# Side chain by side chain: a minibinder for protease inhibitor Inh

The target is protease inhibitor Inh from Hyphomicrobiales.

Target sequence: MRTARLPSDRSPCRFLMPLIVLAVFAGAPARAEEPLSSVIADGKPWEMIVVKRKASNILVFRPDGGGTISDSLVSINPTWRAAPGGICIRPRPEEAEKCLQLTRTKAGIEASQNGKTVWVLKR

Starting binder sequence: EKVPITLPDGTQKEAEIIKRTVDENGNTILELAEEDGFLYVAVQFPDGSITFQVRKKDDNFTLDAAKLAEALERAQSLYDDIANLQ

Predicted structure:
Amino acid sequence: MRTARLPSDRSPCRFLMPLIVLAVFAGAPARAEEPLSSVIADGKPWEMIVVKRKASNILVFRPDGGGTISDSLVSINPTWRAAPGGICIRPRPEEAEKCLQLTRTKAGIEASQNGKTVWVLKR
Amino acid sequence: EKVPITLPDGTQKEAEIIKRTVDENGNTILELAEEDGFLYVAVQFPDGSITFQVRKKDDNFTLDAAKLAEALERAQSLYDDIANLQ
Repeated sequence: MRTARLPSDRSPCRFLMPLIVLAVFAGAPARAEEPLSSVIADGKPWEMIVVKRKASNILVFRPDGGGTISDSLVSINPTWRAAPGGICIRPRPEEAEKCLQLTRTKAGIEASQNGKTVWVLKR
Repeated sequence: EKVPITLPDGTQKEAEIIKRTVDENGNTILELAEEDGFLYVAVQFPDGSITFQVRKKDDNFTLDAAKLAEALERAQSLYDDIANLQ
């Protein structure tokens, strides 16, 4: 009636796991069509113009998903991730992320929602 | 104990925690010195890590309630630039 079902007789699959991991980490060279989020998140400062309140801040996003936004007195540490055609930014760990579309223009990189530019990044 | 801080210009340094206090709202106020002896102030909110970086050495800075209130208000403005998006 009951045969001992080996929970897994797939022990030989260990060799495949390292191969998959290497392929993922060796990941595609994103340079051919580098997303603008990757252009922004190079660990170097951008001037961040907040259009609504006409503020000029400094934004530094890093490849690891961390970053800072600062003015002359204070800084905060948002996190970010890439999104199709844009970037999603989380202001605090317990808060919802907010997503922006990114477009290169003569003014720099514009971040927008619903067709309205909210930030301009200049370098 | 040392912690990384980010200066307003985006550069990162390590700073030693000189003093840690908790204010009436549950915020942790960190007085910091980096390796060169500059003194900075950082605030950690209960829900996450927030860093204020105010240089003390060259600006004759004195930490007081008015300066801290200004820093908290400006940090809230930086948060709102993200949080008030859709």

All structures and binding effects described here are computed predictions, not measurements.

## Trial 1

What do A71G, R74Q and Q76I do to the binder's helix? R74 forms a salt bridge with target D71, hydrogen-bonds to S72 and rests against L73. The other two only graze the target.

Result: The replacements are predicted to impair binding severely, and the starting sequence remains the working design. No reliable pose emerges. Losing the salt bridge may contribute, but the three effects cannot be separated.

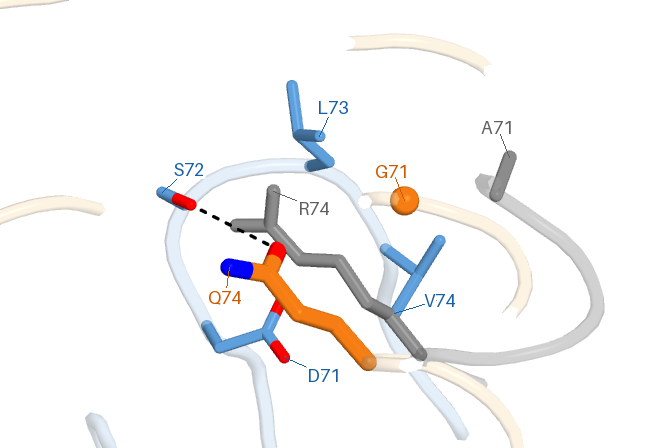
R74Q and A71G, with old side chains gray and new ones orange, beside target D71, S72, L73 and V74 in blue. Dashes in these pictures mark polar contacts in a single prediction; the text counts only contacts that most of the models share.

## Trial 2

How do I50V, A71V and L78E fare? Binder I50 and A71 make only glancing contact, while L78 nestles against target I69, S70, V74 and I76.

Result: Predicted binding is greatly impaired, with no convincing pose. A plausible cause is the cost of burying a charged glutamate in a mostly hydrophobic patch.

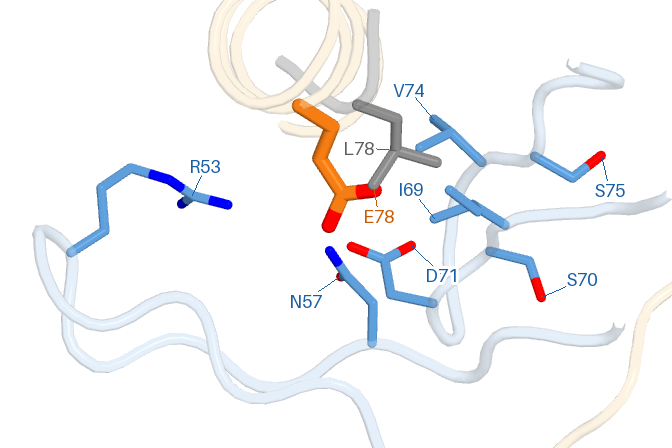
L78E among target I69, S70, V74 and their neighbors.

## Trial 3

What happens with E70R and A83V? Binder E70 leans on target L73, and the backbone of A83 hydrogen-bonds to target K98.

Result: The pair is predicted to impair binding sharply. The complex is too uncertain to show whether the charge reversal or the branched valine is responsible.

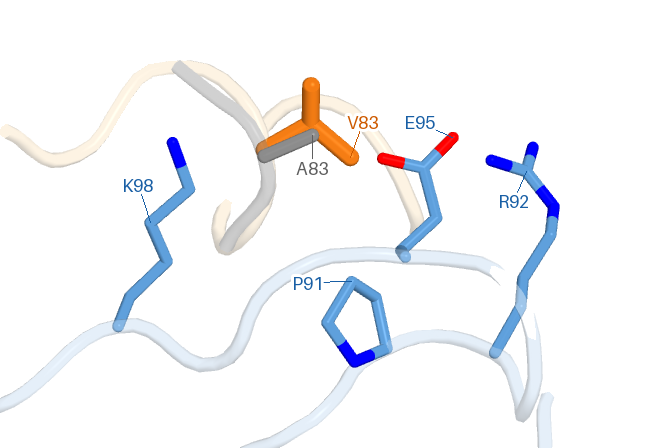
A83V near target P91, R92, E95 and K98.

## Trial 4

What does Y79L do alone? The binder's tyrosine lies against target I76, P91 and R92.

Result: Modelled binding is badly impaired, and the binder has no dependable placement. In this version of the design, the large aromatic ring may help seat the helix.

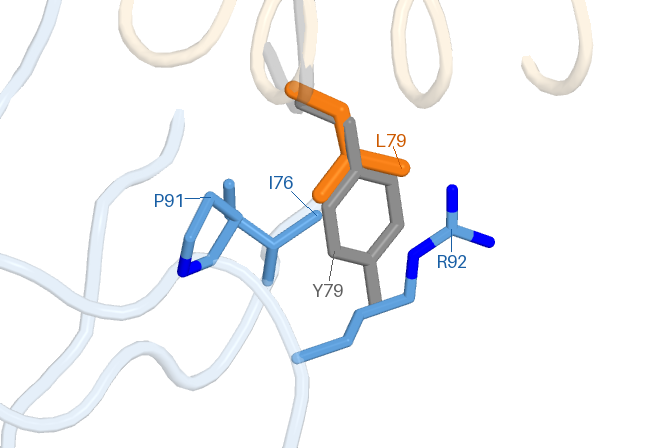
Y79L beside target I76, P91 and R92.

## Trial 5

How does I50Q affect the binder's sixth strand? The isoleucine only brushes target S75, I76, N77 and R92.

Result: I50Q is predicted to improve binding and enters the working design. Q50 makes a backbone-to-backbone hydrogen bond with target S75. Binder G48 and T51 gain hydrogen bonds to target N77 and L73, respectively, while binder V54 leaves L73. The polar residue may let the two strands settle together.

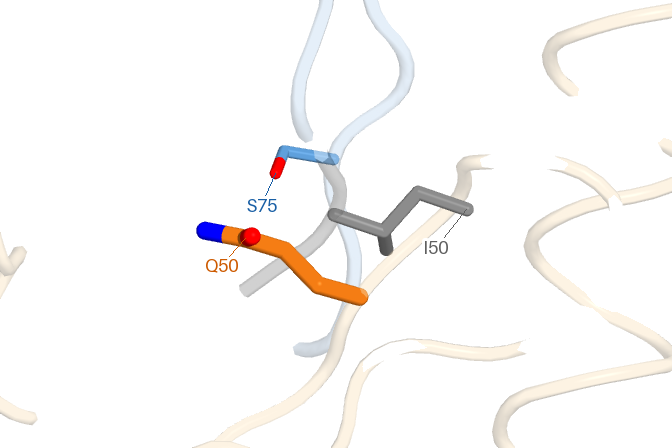
I50Q beside target S75, with the old binder laid onto the new pose.

## Trial 6

What does Y79L do with Q50 in place? The tyrosine still contacts target I76, P91 and R92.

Result: It is again predicted to impair binding severely. Leucine reaches the same three residues, but among other shifts, binder D47 loses its salt bridge to target R92 and G48 its bond to target N77. The cost may lie in these surrounding contacts.

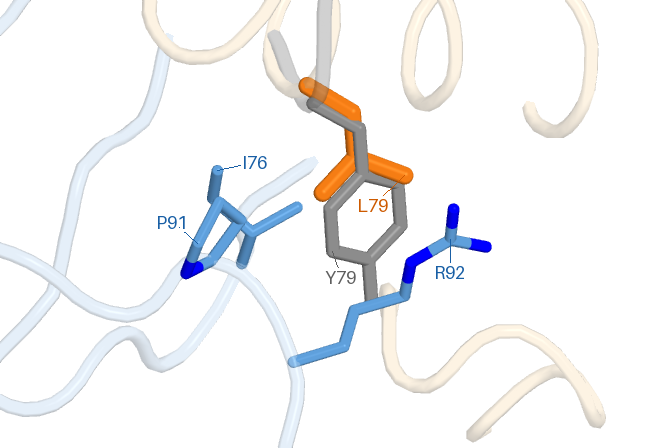
Y79L against target I76, P91 and R92.

## Trial 7

What comes of D47N, T51S and A83K? Binder D47 pairs with target R92, T51 hydrogen-bonds to the backbone of target L73, and A83 bonds through its own backbone to target K98.

Result: Predicted binding improves, and all three are kept. K83 retains the backbone bond, lies along target P91 and E95, and forms a salt bridge with E95, which may outweigh the like charge of nearby R92. Binder N47 now meets R92 through a backbone hydrogen bond, and S51 preserves the link to L73.

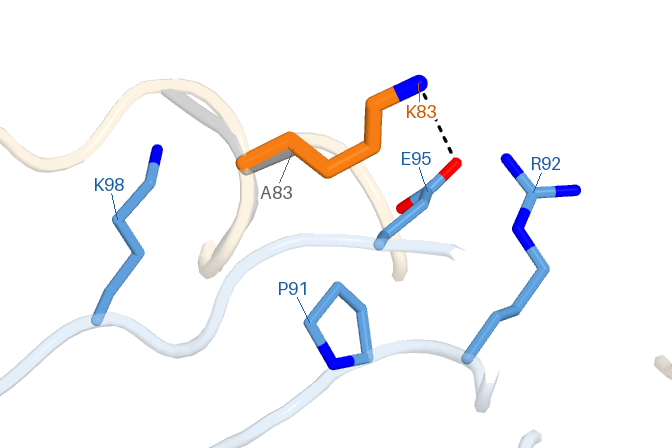
A83K with target P91, R92, E95 and K98.

## Trial 8

What about S51A and K83Q? These remove the hydroxyl that bonds to target L73 and the charge that pairs with target E95.

Result: Computed binding is essentially unchanged, so the working design stands. Q83 hydrogen-bonds to E95, and binder F52 gains a backbone bond with L73. These substitutes may offset the losses.

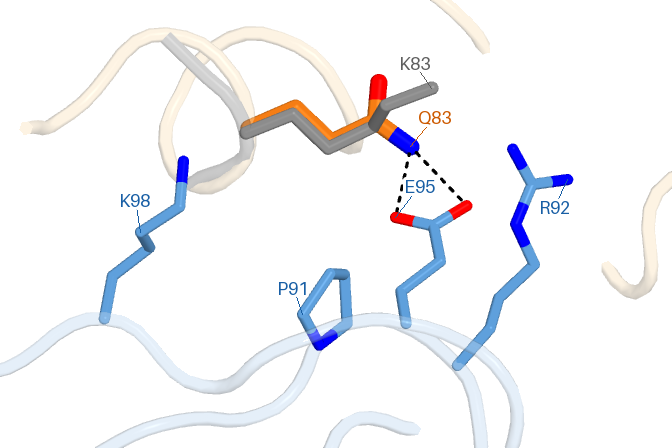
K83Q with target P91, R92, E95 and K98.

## Trial 9

How does the binder's C-terminal end respond to D81W, K83E and Q86R? D81 touches target V50 and pairs with R53, K83 pairs with target E95, and Q86 hydrogen-bonds to target Q113 and N114.

Result: The set is predicted to impair binding. W81 adds contact with target M48 and W119 but gives up its salt bridge. E83 pairs with target R92 yet sits near the negative E95, and R86 loses the bond to N114. The added packing may not repay these polar costs.

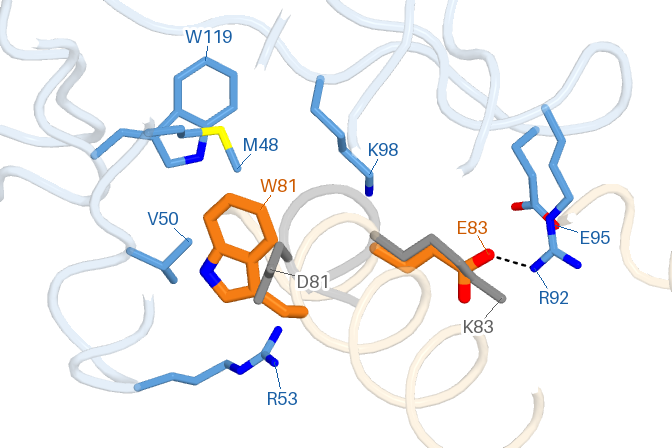
K83E and D81W among target M48, V50, R53, R92, E95 and W119.

## Trial 10

What follows from R74Q, A75L and I82F? Binder R74 pairs with target D71, A75 skims target V74 and I76, and I82 sits among target P78, I89, P91, K98 and W119.

Result: Binding is predicted to be heavily impaired. Q74 trades the salt bridge for a hydrogen bond, L75 presses on target V74, and F82 contacts target I69 but no longer P78. Binder T6, N47 and Q50 also lose contacts, suggesting that the extra bulk shifts the binder.

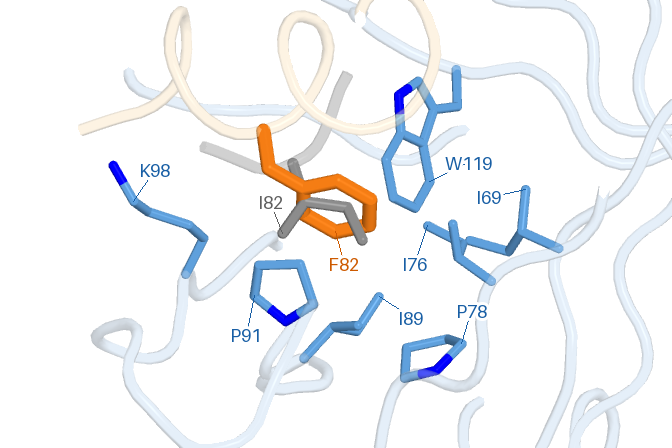
I82F surrounded by target I69, P78, I89, P91, K98 and W119.

## Trial 11

What is the effect of D9I, R74D and A75M? Binder D9, in a loop, grazes target P45 and I58. R74 holds its salt bridge, and A75 barely reaches the target.

Result: The modelled impairment is large, and no trustworthy pose is found. Aspartate at binder position 74 could repel target D71, although that replacement is not tested alone.

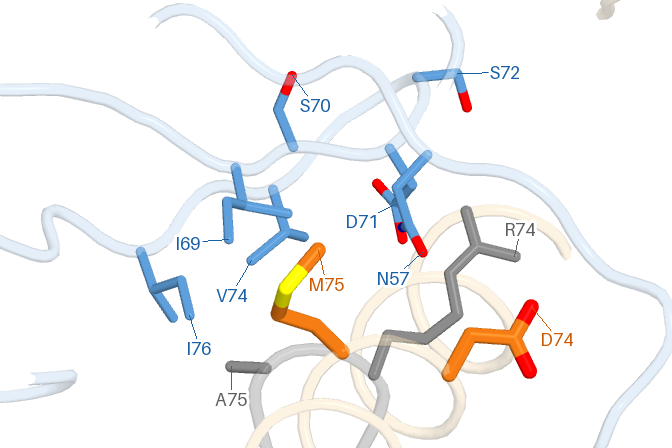
A75M and R74D near target D71, S72, V74 and I76.

## Trial 12

How do A75W and L85V play out? Binder A75 lightly touches target V74 and I76, while L85 lies against target K98, L100 and V118 and makes a backbone bond to K98.

Result: They are predicted to impair binding greatly, leaving the pose unresolved. Tryptophan may crowd the interface, and valine may be too short to cover leucine's patch.

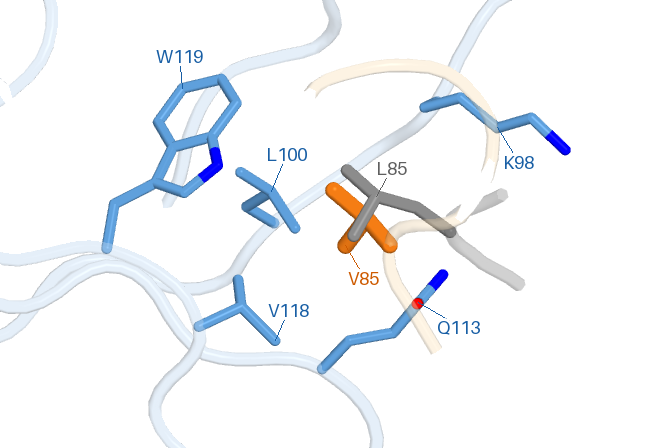
L85V near target K98, L100 and V118.

## Trial 13

What does A75G do by itself? It removes the methyl group that skims target V74 and I76.

Result: Glycine is predicted to improve binding and joins the working design. Its own contacts remain faint, but binder T6 and L78 now touch target S75, and G10 bonds to target T68, while Q50 loses one bond to S75. Glycine usually destabilizes a helix, so a closer fit may be compensating.

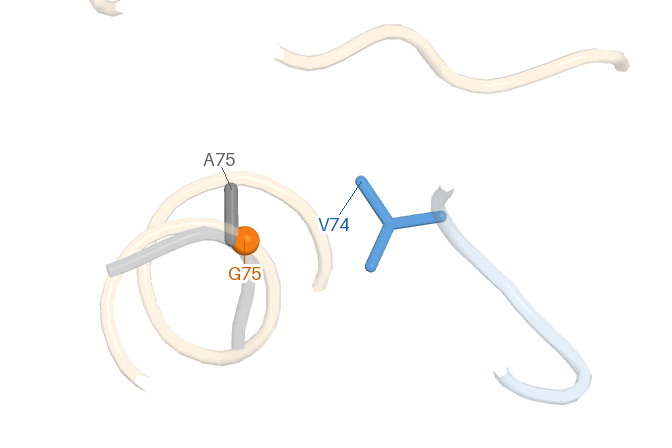
A75G beside target V74.

## Trial 14

What happens when F52L and S77T accompany Y79L? Binder F52 and S77 barely reach target L73 and R53, respectively, and Y79 rests on target I76, P91 and R92.

Result: Together they improve predicted binding, and all three are carried forward. T77 settles against R53, L79 keeps the tyrosine's partners, and binder Q50 gains hydrogen bonds to target S75. Leucine's earlier penalty seems to depend on context: its companions here, or the replacements adopted since, may accommodate it.

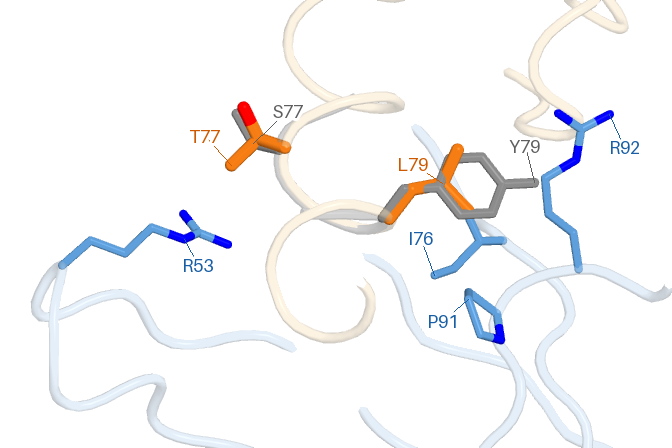
Y79L and S77T with target R53, I76, P91 and R92.

## Trial 15

How does I18L fare? This residue, in the binder's third strand, has no lasting contact with the target.

Result: Predicted binding stays about level, and I18 is retained. Leucine makes no steady contact either, which probably explains the indifference.

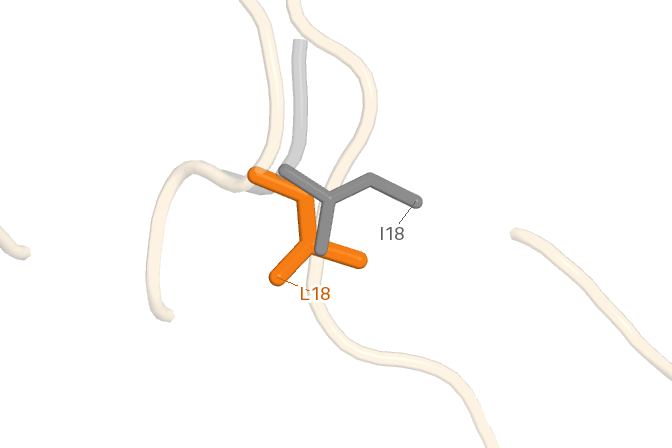
I18L, with no target residue near enough to draw.

## Trial 16

What does L78F change? The binder's leucine contacts target I69, S70, V74, S75 and I76.

Result: Modelled binding hardly moves, so leucine stays. The ring extends to target N57 and D71, but binder Q50 loses side-chain hydrogen bonds to target S75 and N77. The gains and losses may cancel.

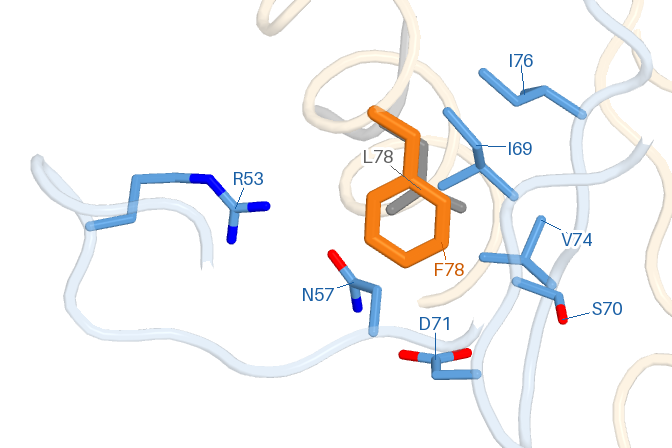
L78F among target N57, I69, S70, D71, V74 and I76.

## Trial 17

What do G10A and V54P do in the binder's strands? The backbone of G10 hydrogen-bonds to target T68, while V54 now has no stable target contact.

Result: The pair is predicted to improve binding and is adopted. A10 gives up the bond and rests its methyl on target I58, while P54 makes no steady contact. Binder T6 and Q50 lose some contacts. New hydrophobic packing or stiffening by proline could help, but the contacts do not settle the cause.

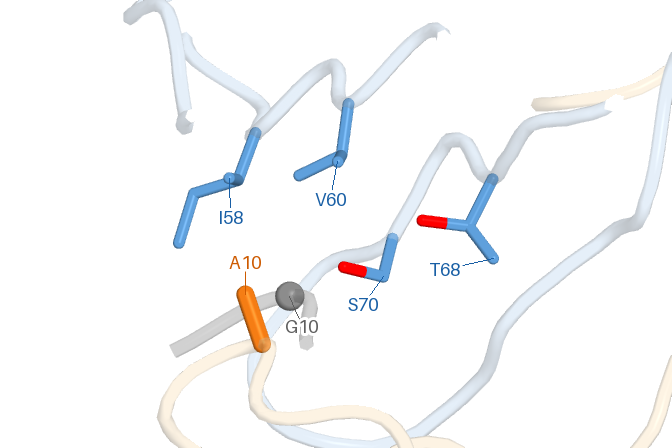
G10A near target I58, V60, T68 and S70.

## Trial 18

What about P8I, T77E and Q86H? Binder P8 brushes target D71 and S72, T77 leans on target R53, and Q86 both touches and hydrogen-bonds to target Q113.

Result: Computed binding is impaired, and the set is dropped. Yet E77 forms a salt bridge with R53, H86 keeps the backbone bond to Q113, I8 stays peripheral, and binder Q50 regains hydrogen bonds. These contacts do not explain the decline.

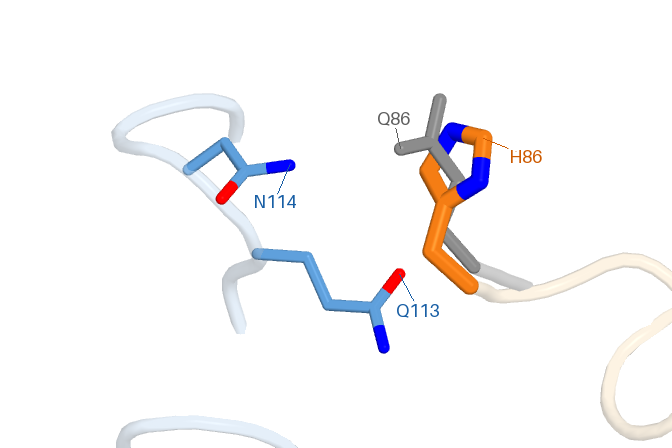
Q86H beside target Q113 and N114.

## Trial 19

How do L78V and L79M compare with the two leucines? Binder L78 covers target I69, S70, V74 and I76, and L79 covers target I76, P91 and R92.

Result: Predicted binding is much the same, and the leucines remain. V78 reaches only I69 and I76, while M79 keeps all three partners. Added packing by binder R74 and I82 may make up the difference.

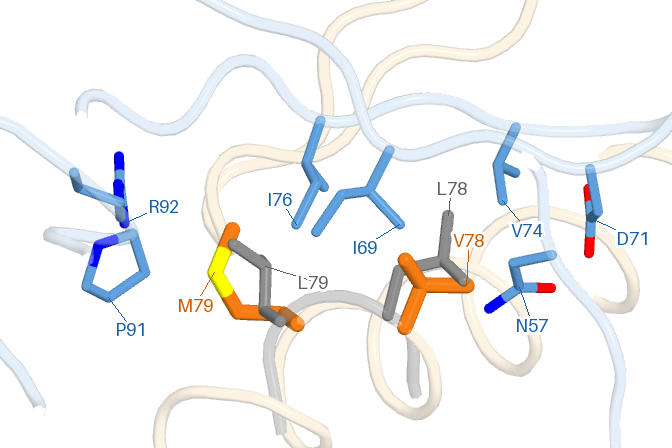
L78V and L79M with target I69, V74, I76, P91 and R92.

## The final design

The best design is the one from trial 17, with predicted binding far better than the start's. It carries G10A, D47N, I50Q, T51S, F52L, V54P, A75G, S77T, Y79L and A83K.

Final sequence: EKVPITLPDATQKEAEIIKRTVDENGNTILELAEEDGFLYVAVQFPNGSQSLQPRKKDDNFTLDAAKLAEALERGQTLLDDIKNLQ

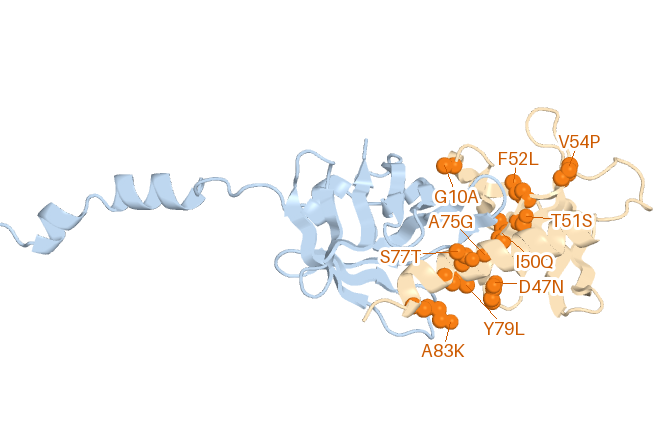
The final complex, with the target pale blue, the binder pale orange and side chains that differ from the start as orange spheres.

## What this target wants

The predictions favor a helix and tail with hydrophobic residues at binder positions 78, 79, 82 and 85, covering the target from I69 and I76 across P91 to L100 and W119. Position 78 tolerates phenylalanine, and valine alongside M79. Leucine at 79 suits only the later background.

Polar contacts border this core. Binder R74, D81 and K83 pair with target D71, R53 and E95, respectively, although glutamine also appears to serve at 83. Glutamine at binder position 50, whose backbone pairs with target S75, and glycine at binder position 75 each improve predicted binding on their own.

The predictions disfavor designs that put a charge at binder position 78, add bulk at 75 or 82, shorten L85, or give up the salt bridges at 74 or 81. Each of those warnings comes from combined replacements, so the individual blame remains an inference.